Side-chain replacements in a minibinder for glycine cleavage system protein H

The target is glycine cleavage system protein H from Paenibacillus.

Target sequence: MKDHEETIEESVELESDAMYWIRDEGTHAVIGLTEAALERWGMILFIELPEVGVILTEGEYMGLVETAEREIDVFAPMSGKVSSVNLLLERSTELLYMSPTGKGWLIRVEK

Starting binder sequence: LSELRRLLRETLKAINFNRVSIRYTRMSGLDEGEKERRVSVHQGNISALEALAEAVKREIAAAQ

In silico complex, binder last:
Amino acid sequence: MKDHEETIEESVELESDAMYWIRDEGTHAVIGLTEAALERWGMILFIELPEVGVILTEGEYMGLVETAEREIDVFAPMSGKVSSVNLLLERSTELLYMSPTGKGWLIRVEK
Amino acid sequence: LSELRRLLRETLKAINFNRVSIRYTRMSGLDEGEKERRVSVHQGNISALEALAEAVKREIAAAQ
């Protein structure tokens, strides 16, 4: 999967103010936080994500971001069944900053 | 049991704070001696906090 500011896959669509990015992988999609979200929300210390197997509907509450200053609700940017969750973020939220579109992914969903 | 889970969450948040702080320190304009000193403190904190997190996890398992 290429990691470009401009997507080579149609599945990564970013607006300047969008908080989430989506990478379409055909039958699955990967969801993460944009650099805009990281700048706006501040230092992220904890992320609570849905469990594998949970079925999400677009716009549905799916988790919580806890920063140094406040808690921010995270909403599903698309519908799908959670197929995997990035467990590294439990103790390594710095990955969000080091590799926001790579190692900093949040969940993978089955369409 | 809820108190132990709260302690674990706060411990994990503290680990993350120290890891993110190391990243910011390494990217800063501080001289290398000051960077080394600050990173060393954060690394020590992480070691202690990871030990605490594991101990708390054992207590949670024992309480279930």

All structures and outcomes here are computed predictions, with nothing measured by experiment.

1. Does the binder with L12Y and K13L bind more tightly than its parent, the starting design? No, predicted binding is far weaker. In the binder's first helix, L12 rests against target F46, E90 and R91, while K13 lies along target L45 and F46 and forms a salt bridge with E66. The variant cannot be placed reliably. Tyrosine's bulk, the lost charge or both may be responsible.

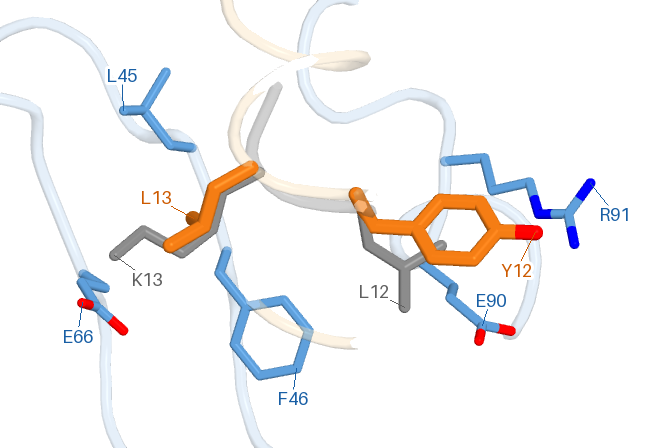
L12Y and K13L on the parent's pose, with old side chains gray, new ones orange, and target L45, F46, E66, E90 and R91 blue. These views use one predicted model apiece and draw its polar contacts as dashes; some don't hold up in repeat predictions, and the text doesn't count them.

2. Does V20I raise, lower or preserve binding? It raises predicted binding, and the variant becomes the parent. Both side chains at this first-helix position touch target M43, E94 and Y97, so isoleucine's extra carbon may simply fill the same space better. Elsewhere, binder R9 trades a salt bridge with target E48 for one with E71.

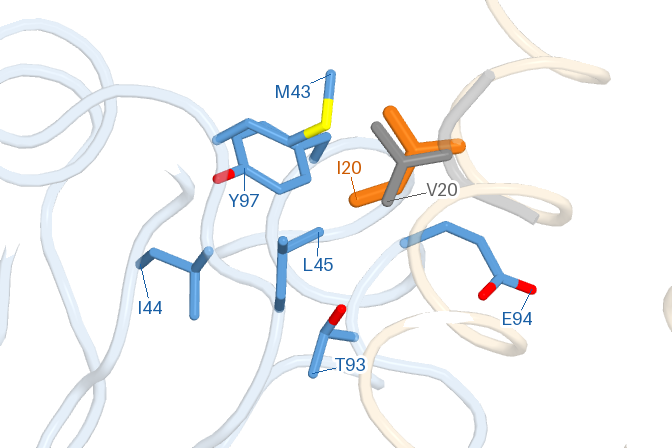
V20I beside target M43, E94 and Y97.

3. Could E54D cost the binder some of its grip? No, the modelled grip tightens, and the replacement is carried forward. From the second helix, both glutamate and aspartate form a salt bridge with target R91. The contacts alone do not explain the gain, though the shorter acid may give up less flexibility on pairing.

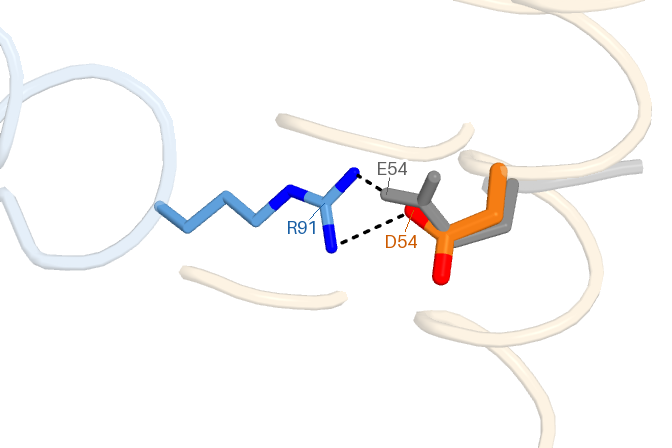
E54D beside target R91.

4. Do N16T and F17W together make binding tighter? No, it is predicted to be far weaker. In the parent's first helix, N16 hydrogen-bonds to the target backbone at L45, E90, S92 and T93, and F17 covers target M43 and L45. No dependable pose emerges for the variant. Threonine probably cannot reproduce the amide's network, and tryptophan may be too large, but their effects cannot be separated.

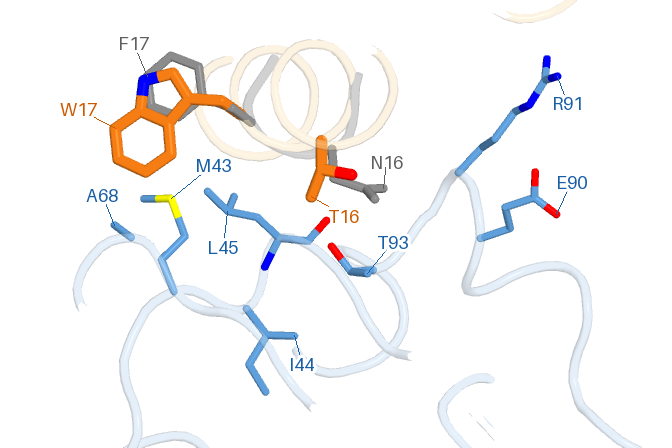
N16T and F17W on the parent's pose, near target M43, L45, E90 and T93.

5. Is binding raised, lowered or preserved by D54W? It is sharply lowered in the prediction. Tryptophan only grazes target R91, where aspartate makes a salt bridge, and binder I15 also loses contact with that arginine. The large neutral ring removes a charge pair and may disturb the packing around it.

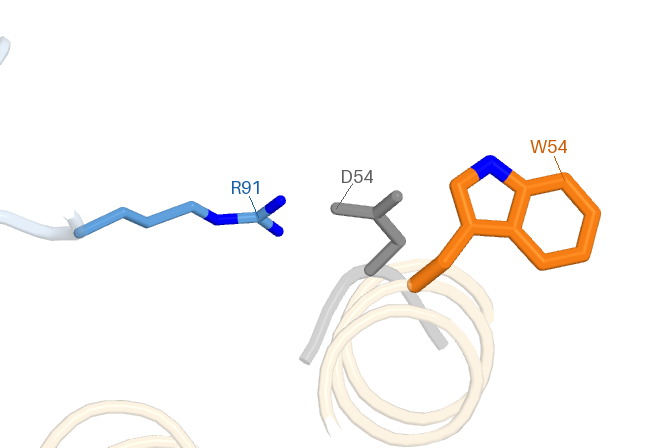
D54W beside target R91.

6. Could going back to valine with I20V loosen the grip? Yes, the computed grip loosens, so isoleucine stays. Valine keeps target M43 and E94 but here no longer reaches Y97. Together with step 2, this suggests that the largely nonpolar patch suits the larger of these two branched side chains.

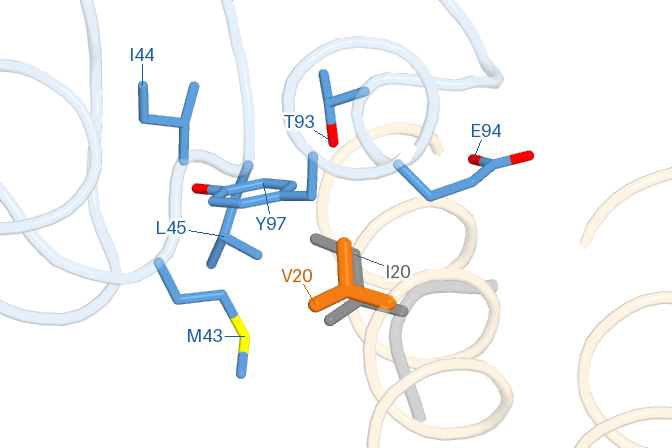
I20V beside target M43, E94 and Y97.

7. Does the E50N variant bind more tightly than the parent? No, predicted binding is essentially unchanged, and the parent is kept. Glutamate at this second-helix position hardly meets target R91, whereas asparagine hydrogen-bonds to it. Binder R19 also gains contact with target S92. The new bond may merely offset the loss of a negative charge near the arginine.

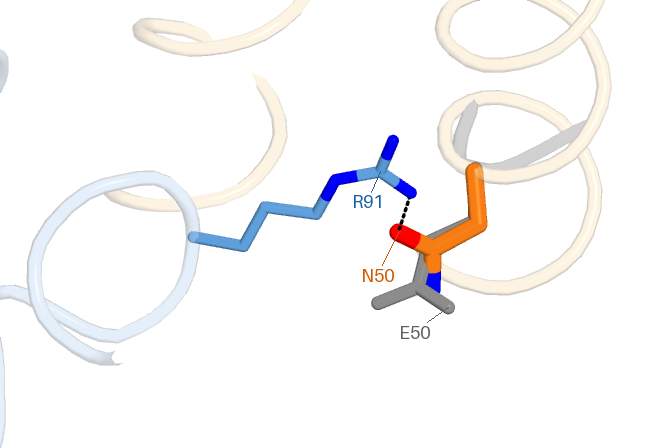
E50N beside target R91.

8. Do F17N and I20P raise, lower or preserve binding? They greatly lower predicted binding. The parent's F17 and I20 together cover target M43, L45, E94 and Y97, while the variant has no trustworthy placement. Asparagine removes a nonpolar ring and proline tends to break a helix, so either replacement could account for the loss.

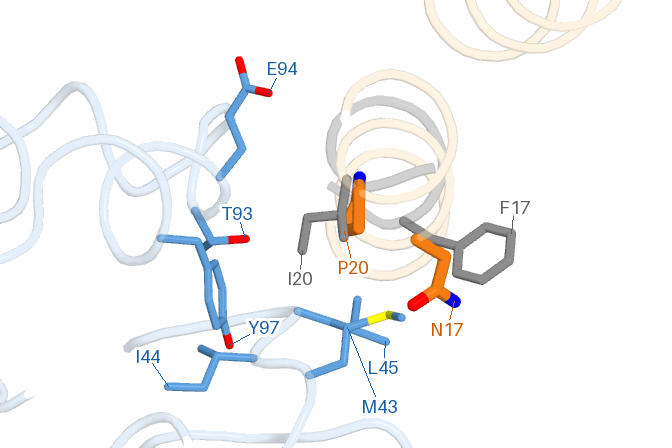
F17N and I20P on the parent's pose, near target M43, L45, E94 and Y97.

9. Might D54T cost the binder some of its hold? Yes, the hold is expected to loosen. Threonine is close to aspartate in size but uncharged, and the salt bridge to target R91 gives way to a faint contact. As tryptophan also loses that bridge, the negative charge appears to matter here.

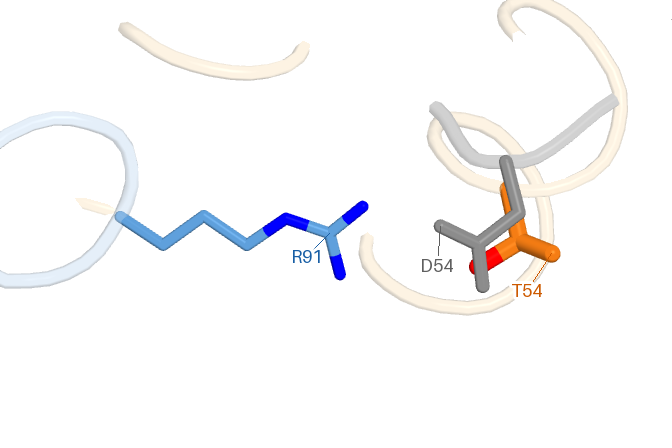
D54T beside target R91.

10. Does R19Y give a tighter binder? No, modelled binding is far weaker. On the parent's first helix, R19 hydrogen-bonds to the backbone of target R91 and leans against E94. The variant's pose is too uncertain to read contacts from. A rigid aromatic ring may fit poorly where a flexible arginine can bend aside.

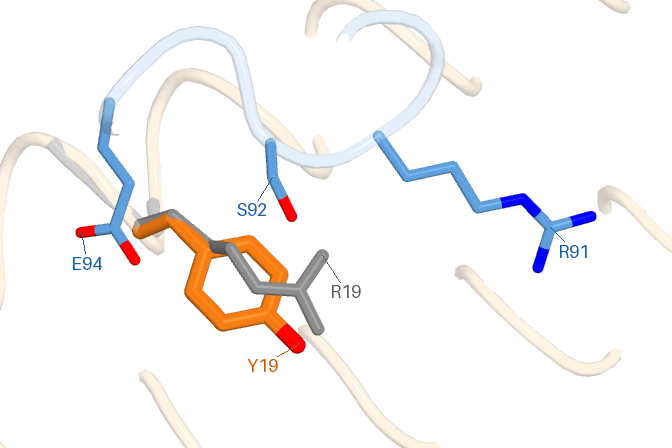
R19Y on the parent's pose, near target R91, S92 and E94.

11. Does pairing I20V with E50N strengthen, weaken or preserve binding? It weakens predicted binding. Binder position 20 loses target Y97, while N50 gains a hydrogen bond to target R91 and binder R19 meets target S92. Steps 6 and 7 test these replacements separately and point to valine as the cause.

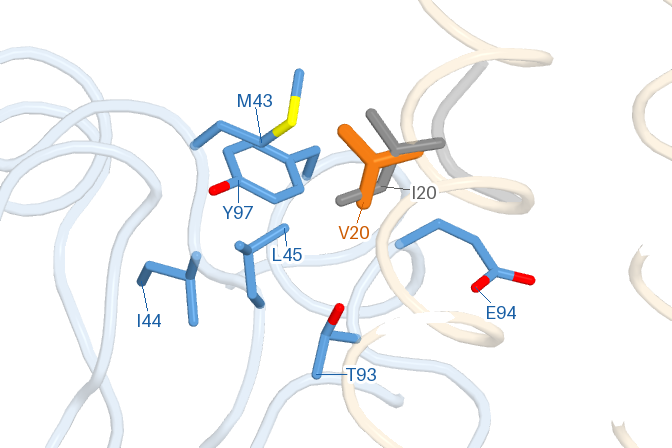
I20V beside target M43, E94 and Y97.

12. Could K13R with D54N weaken the grip? Yes, the predicted grip loosens greatly. The parent's K13 and D54 form salt bridges with target E66 and R91 respectively, and the variant finds no reliable position. Arginine keeps the positive charge but has a broader tip, while asparagine keeps roughly the shape of aspartate without its charge. Neither can be blamed alone.

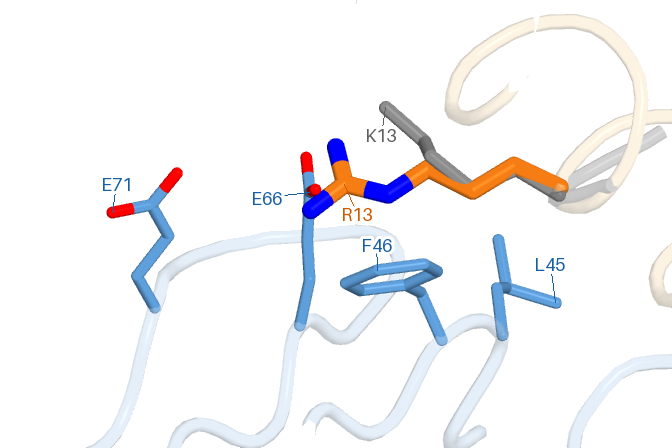
K13R on the parent's pose, near target L45, F46, E66 and E71.

13. Is the I15V variant a tighter binder than the parent? No, computed binding is about the same, and I15 stays. Either side chain rests against target R91 from the first helix, so the extra carbon seems dispensable here. Added contacts from binder R19 to target S92 and from binder E50 to target R91 bring no net gain.

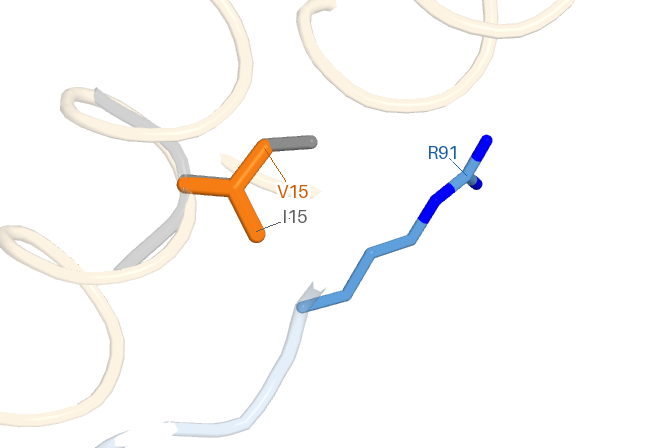
I15V beside target R91.

14. Do R19G and E50N together raise, lower or preserve binding? They raise predicted binding, and both pass into the parent. N50 hydrogen-bonds to target R91. Glycine gives up arginine's bond to the backbone of that residue and scarcely reaches target E94, and binder N16 loses a hydrogen bond to target T93. Since E50N alone is neutral, R19G appears to help, at least alongside N50, although the contacts do not show why.

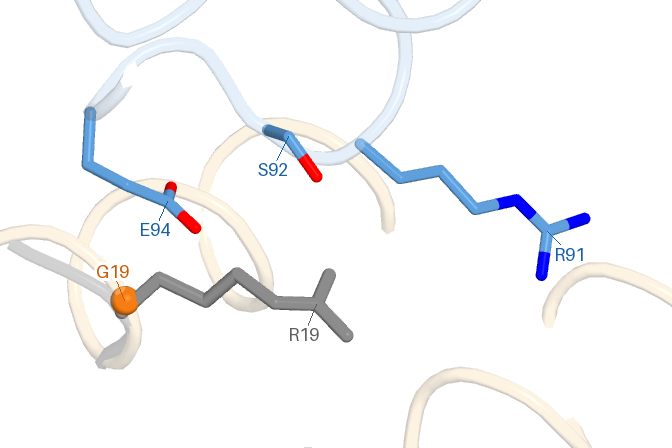
R19G beside target R91, S92 and E94.

15. Could K57E cost the binder some grip? No, the modelled grip stays much as before, and K57 is retained. This second-helix lysine pairs with target E90 but sits near the positive R91. Glutamate pairs with target R91 but sits near the negative E90. Each has an attraction and a repulsion, which probably makes the exchange even.

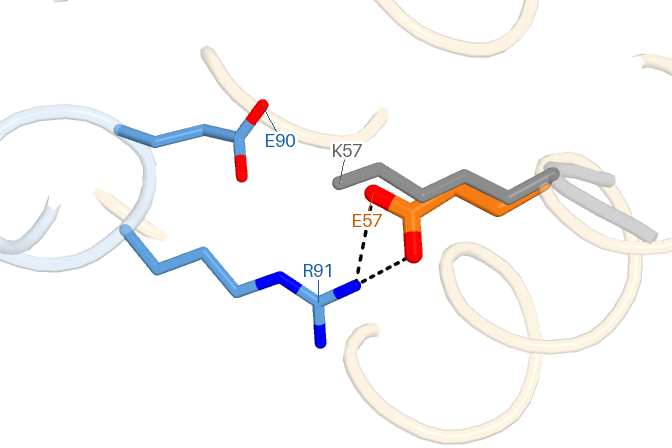
K57E beside target E90 and R91.

16. Does the variant with I15K and I20V bind more tightly? No, predicted binding is weaker, and the parent stands. K15 exchanges packing against target R91 for a hydrogen bond to its backbone and a salt bridge with target E94. V20 touches target Y97 instead of M43 and E94. The binder also shifts, taking its R9 away from target F46 and E71. Valine is unfavorable alone, so lysine's own effect is unclear.

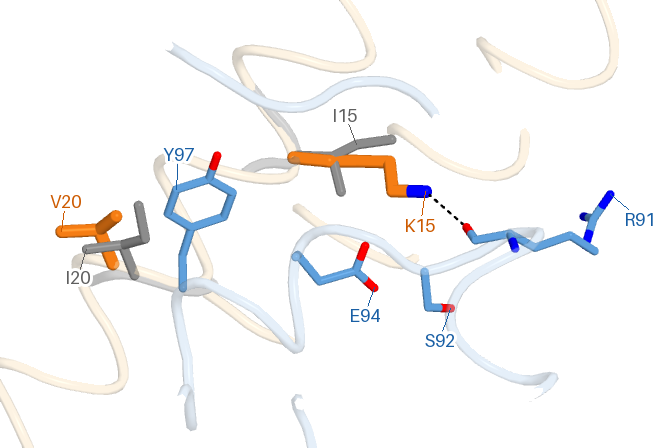
I15K and I20V near target R91, S92, E94 and Y97, with the parent laid onto the variant's pose.

The best design overall comes from step 14. It carries R19G, V20I, E50N and E54D and is predicted to bind far better than the starting design, with a confidently modelled interface.

Final binder sequence: LSELRRLLRETLKAINFNGISIRYTRMSGLDEGEKERRVSVHQGNISALNALADAVKREIAAAQ

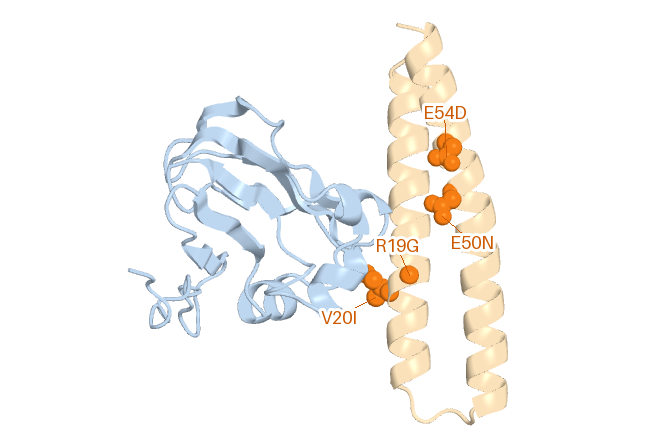
The final complex, with the target pale blue, the binder pale orange and side chains that differ from the start as orange spheres.

What does this target want from a binder? The predictions favor a first helix with N16 bonded to the target backbone and nonpolar side chains around it: L12 against target E90 and R91, F17 over target M43 and L45, and isoleucine rather than valine at position 20. Binder R9 and K13 cover target F46 and pair with E66. On the second helix, the predictions favor a short acid at position 54, facing target R91. Glycine at binder position 19 is favored alongside N50, while I15V, E50N and K57E are each tolerated alone.

The predictions argue against tyrosine at binder position 19 and against losing the charge at 54. They also advise caution at binder positions 12, 13, 16 and 17 and with proline at 20, although that evidence comes only from paired replacements.